Shaping a nanobody against a Vibrio tRNA methyltransferase

A glutamate on a strand of the Vibrio tRNA (adenine-N6)-methyltransferase stands beside a largely nonpolar patch of leucine, proline and valine. This surface is the site approached by a 124-residue nanobody. All structures and outcomes described here are computed predictions, and none has been confirmed by experiment.

The target sequence, possibly a single domain of the enzyme, is: MQHQALIERIPQLLEPDGVASFILPKAEGEDFIVLAKQAGLFVGRYCQVQPTTEKPVHRLLFELHLSPCLPVETRLVIREQQGYSEAFCQLTRDFYLKMS

The starting nanobody is: QVQLVESGGGLVQAGGSLRLSCAASERTLSGYAAGWFRQAPGKEREFVAAISTSGRITDYADSVKGRFTISRDNNKNTISLQMNSLKPEDTAVYYCAARDDLIGPDGTGRPDHWGQGTQVTVSS

Here is the predicted structure of the unmutated complex.
């Protein structure tokens, strides 16, 4: 599915207070956000994901809203010396909001 | 607790420019997304512009796109709104707003902190 076609459908799929959540490779996610903003969507939470502290950001997690919001940026490391980070474990429990 | 104070408002003729500034006095804004809202007499408060925590993402209301620019300087702990080509309909009290909602169950994106406001009046 082309990103632009999906973006054009998001307003029809969301309730006014609804949130659409995405996980994409970094470059694709950046392009997706540009197109989404051009379509009148707003970025809520925006998270840059690293595999480890020594590796670069490889994925983006982000939310899109129909109504204006203030976009908060965070950074998440998936693995640390001891395995999965605590932040990643919490994120996987709490980040994904259902589209309503 | 973040305390936000706006400055730079005033009276200007249509077609003119103003630069609004928002500063935090007790805490750094470096962990906060920020924005500007405005309210004209008898109208609801409306969104003007938003800027993400790092400044990477900016958004604007359609009515101000191309005329207004939001920016931030985390070293100076300030958020600014450059307003060009001002029109009488831009007359309002302008409020700085901020949010530090990290990843969690509530992703509303709405401001948690508000300034007191600064008046902008654009005469024809």
């Amino acid at each position: 599915m082309q990103h632009q076609a999906l973006i054009e459908r998001i307003p029809q799929l969301l309730e006014p207070d609804g949130v659409a959540s995405f996980i994409l490779p970094k470059a694709e996610g950046e392009d997706f956000i540009v197109l989404a903003k051009q379509a009148g969507l707003f970025v809520g939470r925006y998270c840059q994901v690293q595999p480890t502290t020594e590796k670069p950001v490889h994925r983006l997690l982000f939310e899109l809203h129909l109504s204006p919001c203030l976009p908060v940026e965070t950074r998440l490391v998936i693995r640390e010396q001891q395995g999965y980070s605590e932040a990643f474990c919490q994120l996987t429990r709490d980040f994904y909001l259902k589209m309503s | 607790q973040v305390q936000l104070v706006e400055s730079g408002g005033g009276l200007v003729q249509a077609g003119g420019s103003l630069r609004l500034s928002c500063a935090a006095s007790e805490r750094t804004l470096s962990g906060y997304a920020a924005g500007w809202f405005r309210q004209a007499p008898g109208k609801e408060r409306e969104f003007v512009a938003a800027i993400s925590t790092s400044g990477r993402i900016t958004d604007y209301a359609d009515s101000v796109k191309g005329r207004f620019t939001i920016s931030r300087d985390n070293n100076k702990n300030t958020i600014s709104l450059q307003m060009n080509s001002l029109k009488p309909e831009d007359t309002a009290v302008y409020y700085c707003a901020a949010r530090d909602d990290l990843i969690g169950p509530d992703g509303t994106g709405r401001p948690d902190h508000w300034g007191q406001g600064t008046q902008v009046t654009v005469s024809s």

Numbering runs sequentially along each chain and follows no antibody scheme. Initially, the glutamate, target E73, meets S52, T53, S54 and R56 of the binder's CDR2, while binder A33 (CDR1), R99 and P111 (both CDR3) rest against target L70. Each candidate derives from the baseline, the best design so far.

The first candidate makes D100R, I103F, G109S and P111Q in CDR3. G109 shares a backbone hydrogen bond with target L70, P111 leans on that leucine, and the other two only graze the target. Predicted binding is essentially unchanged, and the baseline stays. Both L70 contacts disappear while F103 reaches target L91, so new nonpolar contact may offset the losses.

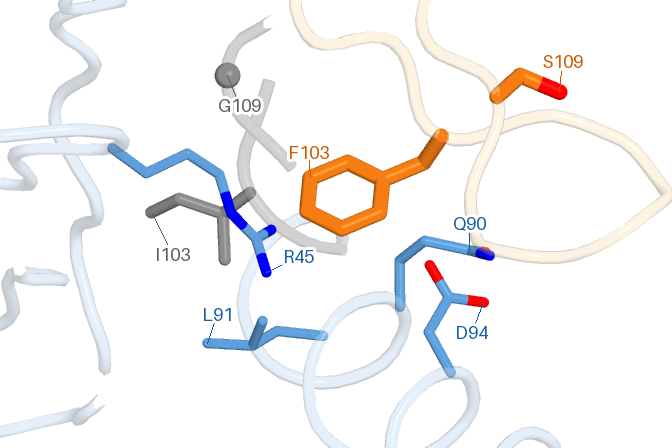
I103F and G109S near target R45 and L91, with old side chains gray, new ones orange and target residues blue. Here and below, any dashes link polar atoms that lie close in one sampled model; the discussion ignores those that don't recur across predictions.

The next combines G35P, I51T, R56I and I103N. Only R56 has substantial contacts, lying against target Y46 and forming a salt bridge with E73. The candidate scores far below the baseline. No reliable complex emerges; the lost charge pair or a proline straining the fold could be responsible.

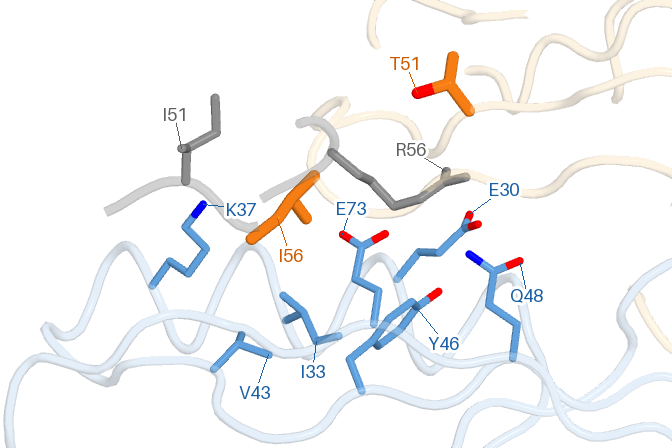
R56I and I51T, with target Y46 and E73.

T108F enlarges a CDR3 threonine that brushes target H65 and C69. Predicted binding is sharply reduced. The binder cannot be placed with confidence, perhaps because the loop as it stands cannot accommodate the ring.

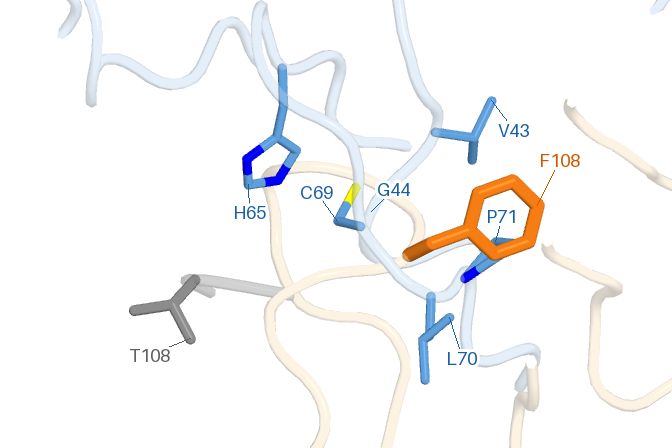
T108F overlaid on the earlier pose, near target H65 and C69.

R56H, I57V, D101I and G109S together alter the salt bridge to target E73, packing on target V43, Y46 and P71, a slight contact with V72 and the backbone bond to L70. The set is predicted to be severely damaging. Its pose is uncertain, though a short, mostly neutral histidine is plausibly a poor partner for the glutamate.

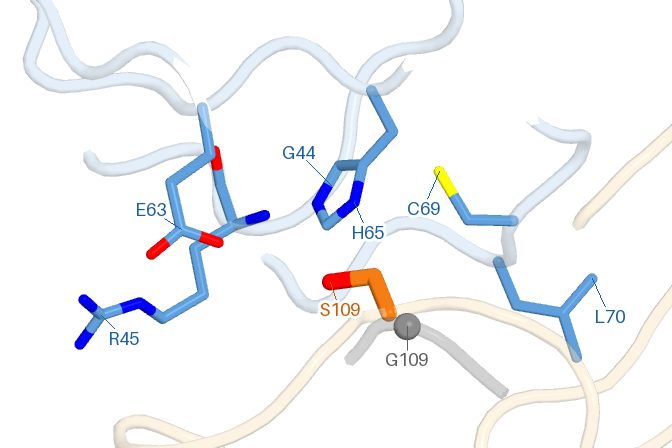
G109S, with target H65, C69 and L70.

G109Y puts a tyrosine in place of the glycine bonded to target L70. It scores below the baseline. Without a dependable pose, one can only suggest that the bulky ring disturbs the loop's approach.

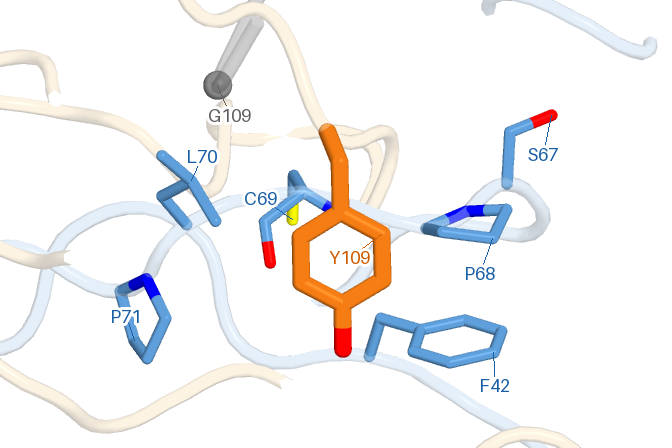
G109Y overlaid on the earlier pose, beside target C69 and L70.

D59Y replaces a CDR2 aspartate resting on target F42. Predicted binding is greatly improved, and this becomes the baseline. The tyrosine contacts target K37, F42 and P71 and hydrogen-bonds to the V43 backbone, while binder R99 gains a bond to the backbone of target G44. A ring with a polar tip appears to suit this mix of nonpolar side chains and accessible backbone.

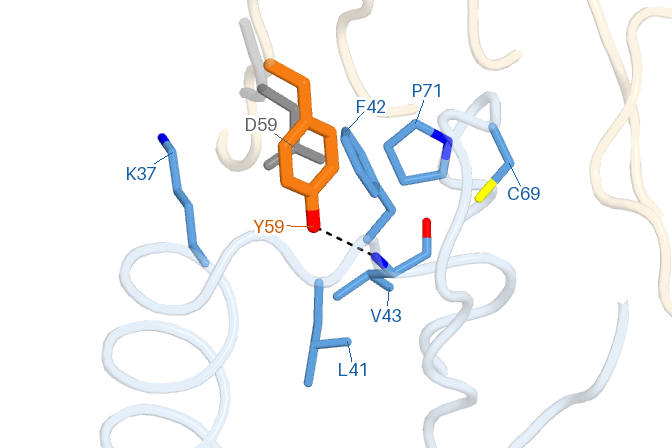
D59Y among target K37, F42, V43 and P71.

With Y59 in place, G109P changes the glycine that still bonds to target L70. The result falls far below the baseline. No trustworthy pose is found; proline restricts the backbone and lacks an amide hydrogen, which may conflict with this version of the loop.

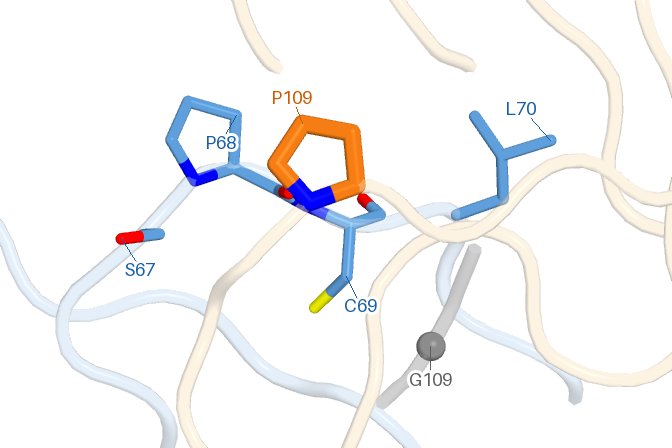
G109P overlaid on the earlier pose, near target C69 and L70.

T108F is now tried alongside Y59, where the threonine still skims target H65 and C69. It is predicted to be strongly damaging. The ring finds no stable partner and binder D101 loses its contact with target V72, suggesting a displaced loop.

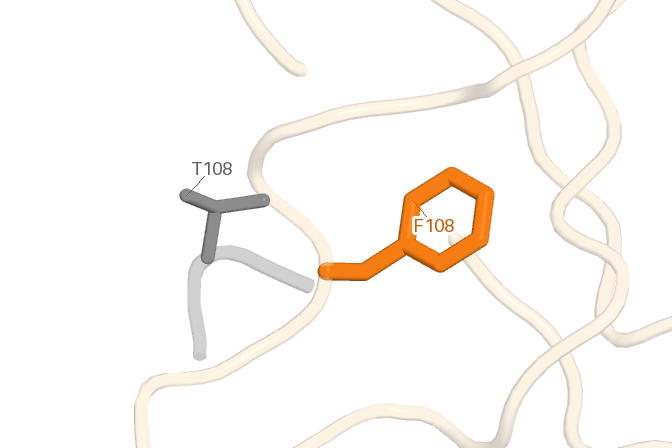
T108F, with the old binder overlaid on the new pose and no target residue near enough to draw.

Another candidate carries R56M, R99Y, D101M and G109L. R56 pairs with target E73, R99 bonds to the backbone of target G44 and L70, D101 touches target V72, and G109 bonds to target L70. Predicted binding drops steeply. The complex is poorly defined, and removing both arginines' polar contacts is one possible cause.

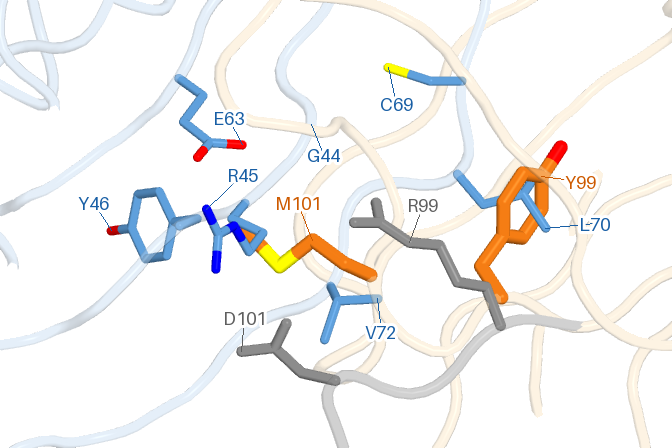
D101M and R99Y overlaid on the earlier pose, with target G44, L70 and V72.

I57F exchanges a CDR2 isoleucine lying against target V43, Y46 and P71. It is predicted to be advantageous and is carried forward. The phenylalanine keeps the same neighbours and may cover them more fully. Binder T53 gains a backbone bond to target E73, although contacts with target K37 and G44 lapse.

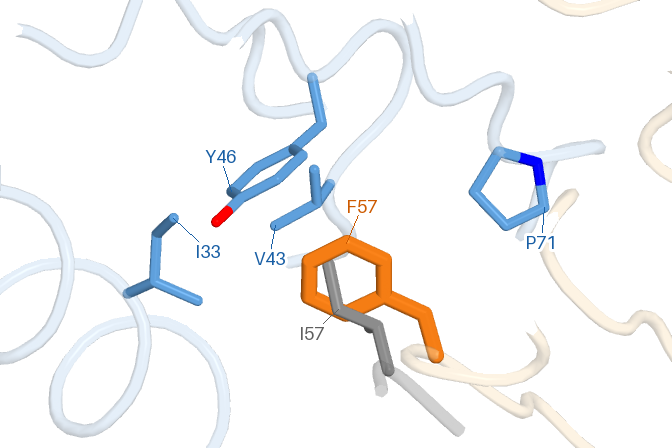
I57F with target V43, Y46 and P71.

D101A, G104K, T108F and G109P then remodel CDR3. D101 lightly touches target R45, V72 and T74, T108 grazes target H65, and the glycines bond through their backbones to target R45 and L70, respectively. The candidate scores above the baseline and replaces it. A101 sits on target V72, K104 forms a salt bridge with target D94, F108 meets target D17, H65, S67 and C69, and P109 rests on that histidine and cysteine. Since T108F and G109P are each damaging alone, the substitutions probably cooperate to reshape the loop, and this comparison credits none individually.

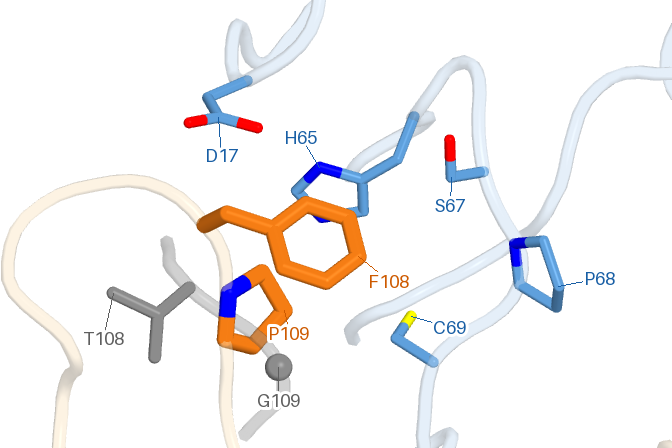
T108F and G109P with target D17, H65, S67 and C69.

Y59D removes the tyrosine that now contacts target F42, P68, P71 and the V43 backbone. The reversion is predicted to be tolerated, with little change, and the baseline keeps Y59. The aspartate retains target F42 and forms a salt bridge with target K37, to which binder T58 also bonds again. These gains may balance the lost packing, or the remodelled CDR3 may make the tyrosine less necessary.

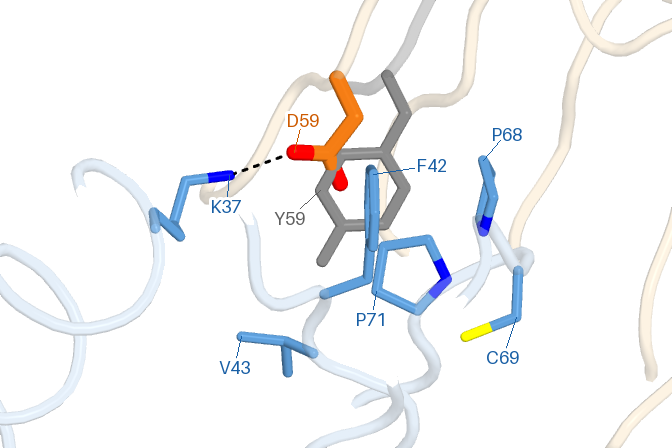
Y59D beside target K37, F42 and P71.

S52N lengthens a CDR2 serine that touches target P71 and hydrogen-bonds to target E73. Predicted binding is greatly reduced. No convincing pose remains, possibly because asparagine is too large to make the same bond in that space.

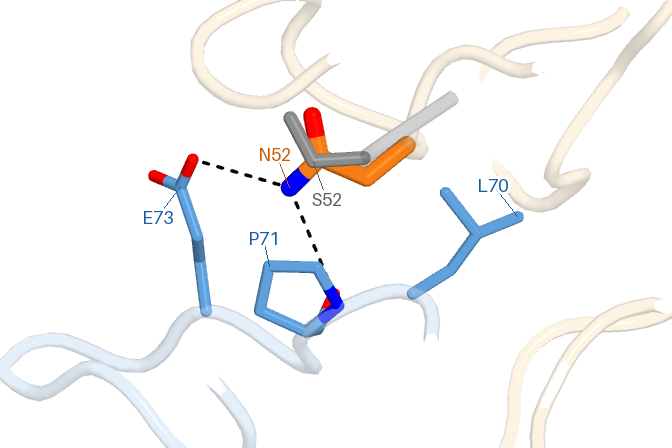
S52N with target L70, P71 and E73.

A50L enlarges a CDR2 alanine in contact with target L70. It scores far below the baseline. The leucine only brushes target L70 and P71, and binder T53 and R99 lose hydrogen bonds to the target backbone. The added bulk seems to hold the surfaces apart.

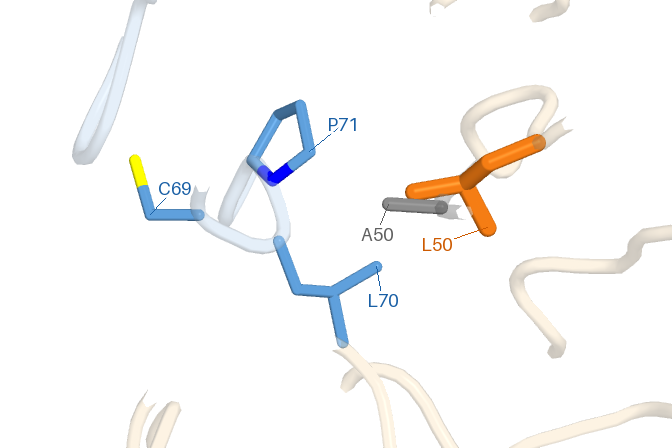
A50L near target C69, L70 and P71.

A33D, R56K, F57M and P111F span all three CDRs. A33 lies against target L70, P71 and V72, R56 pairs with target E73, F57 covers target V43, Y46 and P71, and P111 touches target L70. The combination is predicted to be highly damaging. It yields no reliable arrangement; placing aspartate against a nonpolar stretch is a plausible cost, but the causes cannot be separated.

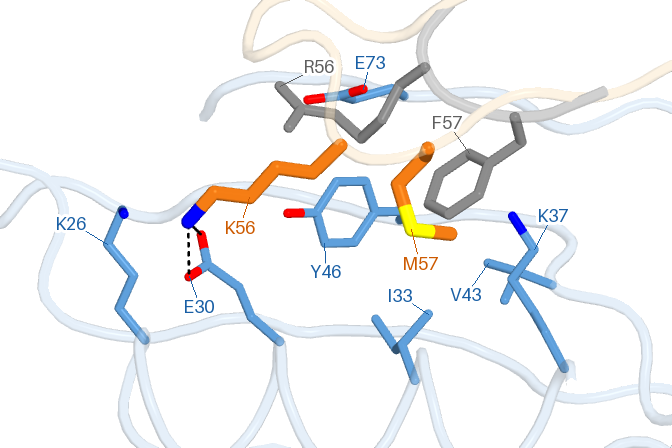
F57M and R56K with target V43, Y46 and E73.

A101D restores aspartate where alanine rests on target V72. Predicted binding is much reduced. The aspartate contacts target T74 instead, and binder T53 loses backbone bonds to target P71 and E73. Alanine therefore matters in this background, probably because a methyl group suits the valine better than a carboxylate does.

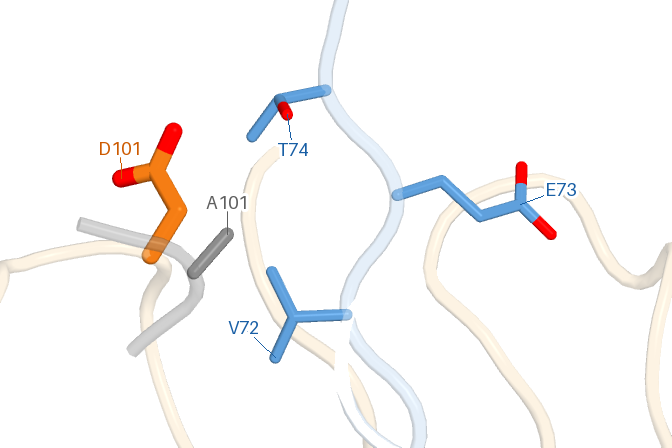
A101D beside target V72, E73 and T74.

The best design overall carries I57F, D59Y, D101A, G104K, T108F and G109P. It scores far above the starting nanobody, and its interface is predicted with confidence.

Its sequence is: QVQLVESGGGLVQAGGSLRLSCAASERTLSGYAAGWFRQAPGKEREFVAAISTSGRFTYYADSVKGRFTISRDNNKNTISLQMNSLKPEDTAVYYCAARDALIKPDGFPRPDHWGQGTQVTVSS

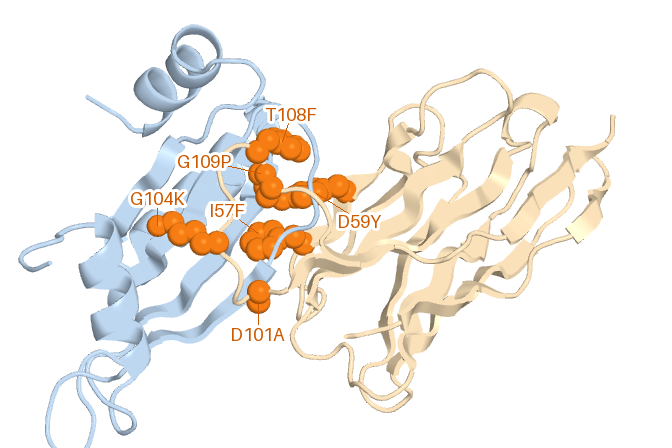
The final complex, with the target pale blue, the binder pale orange and the side chains that differ from the start as orange spheres.

The predictions favor a binder that surrounds target E73 with small hydroxyl side chains at positions 52 to 54 and an arginine at 56. Against target L70, P71 and V72, they favor alanines at binder positions 33, 50 and 101, with R99 bonding to the target backbone, although 33, 56 and 99 are never varied alone and 53 and 54 not at all. Phenylalanine at 57 suits target V43 and Y46. Tyrosine at 59 suits the surface around target F42, though aspartate does about as well in the final setting.

In CDR3, the predictions favor A101, K104, F108 and P109 as a set, which pairs a positive charge with target D94 and lays two rings on target H65 and C69. The changes to avoid are added bulk at binder positions 50 or 52, aspartate at 101 in the remodelled loop, and a ring introduced at 108 or 109 without accompanying changes to that loop.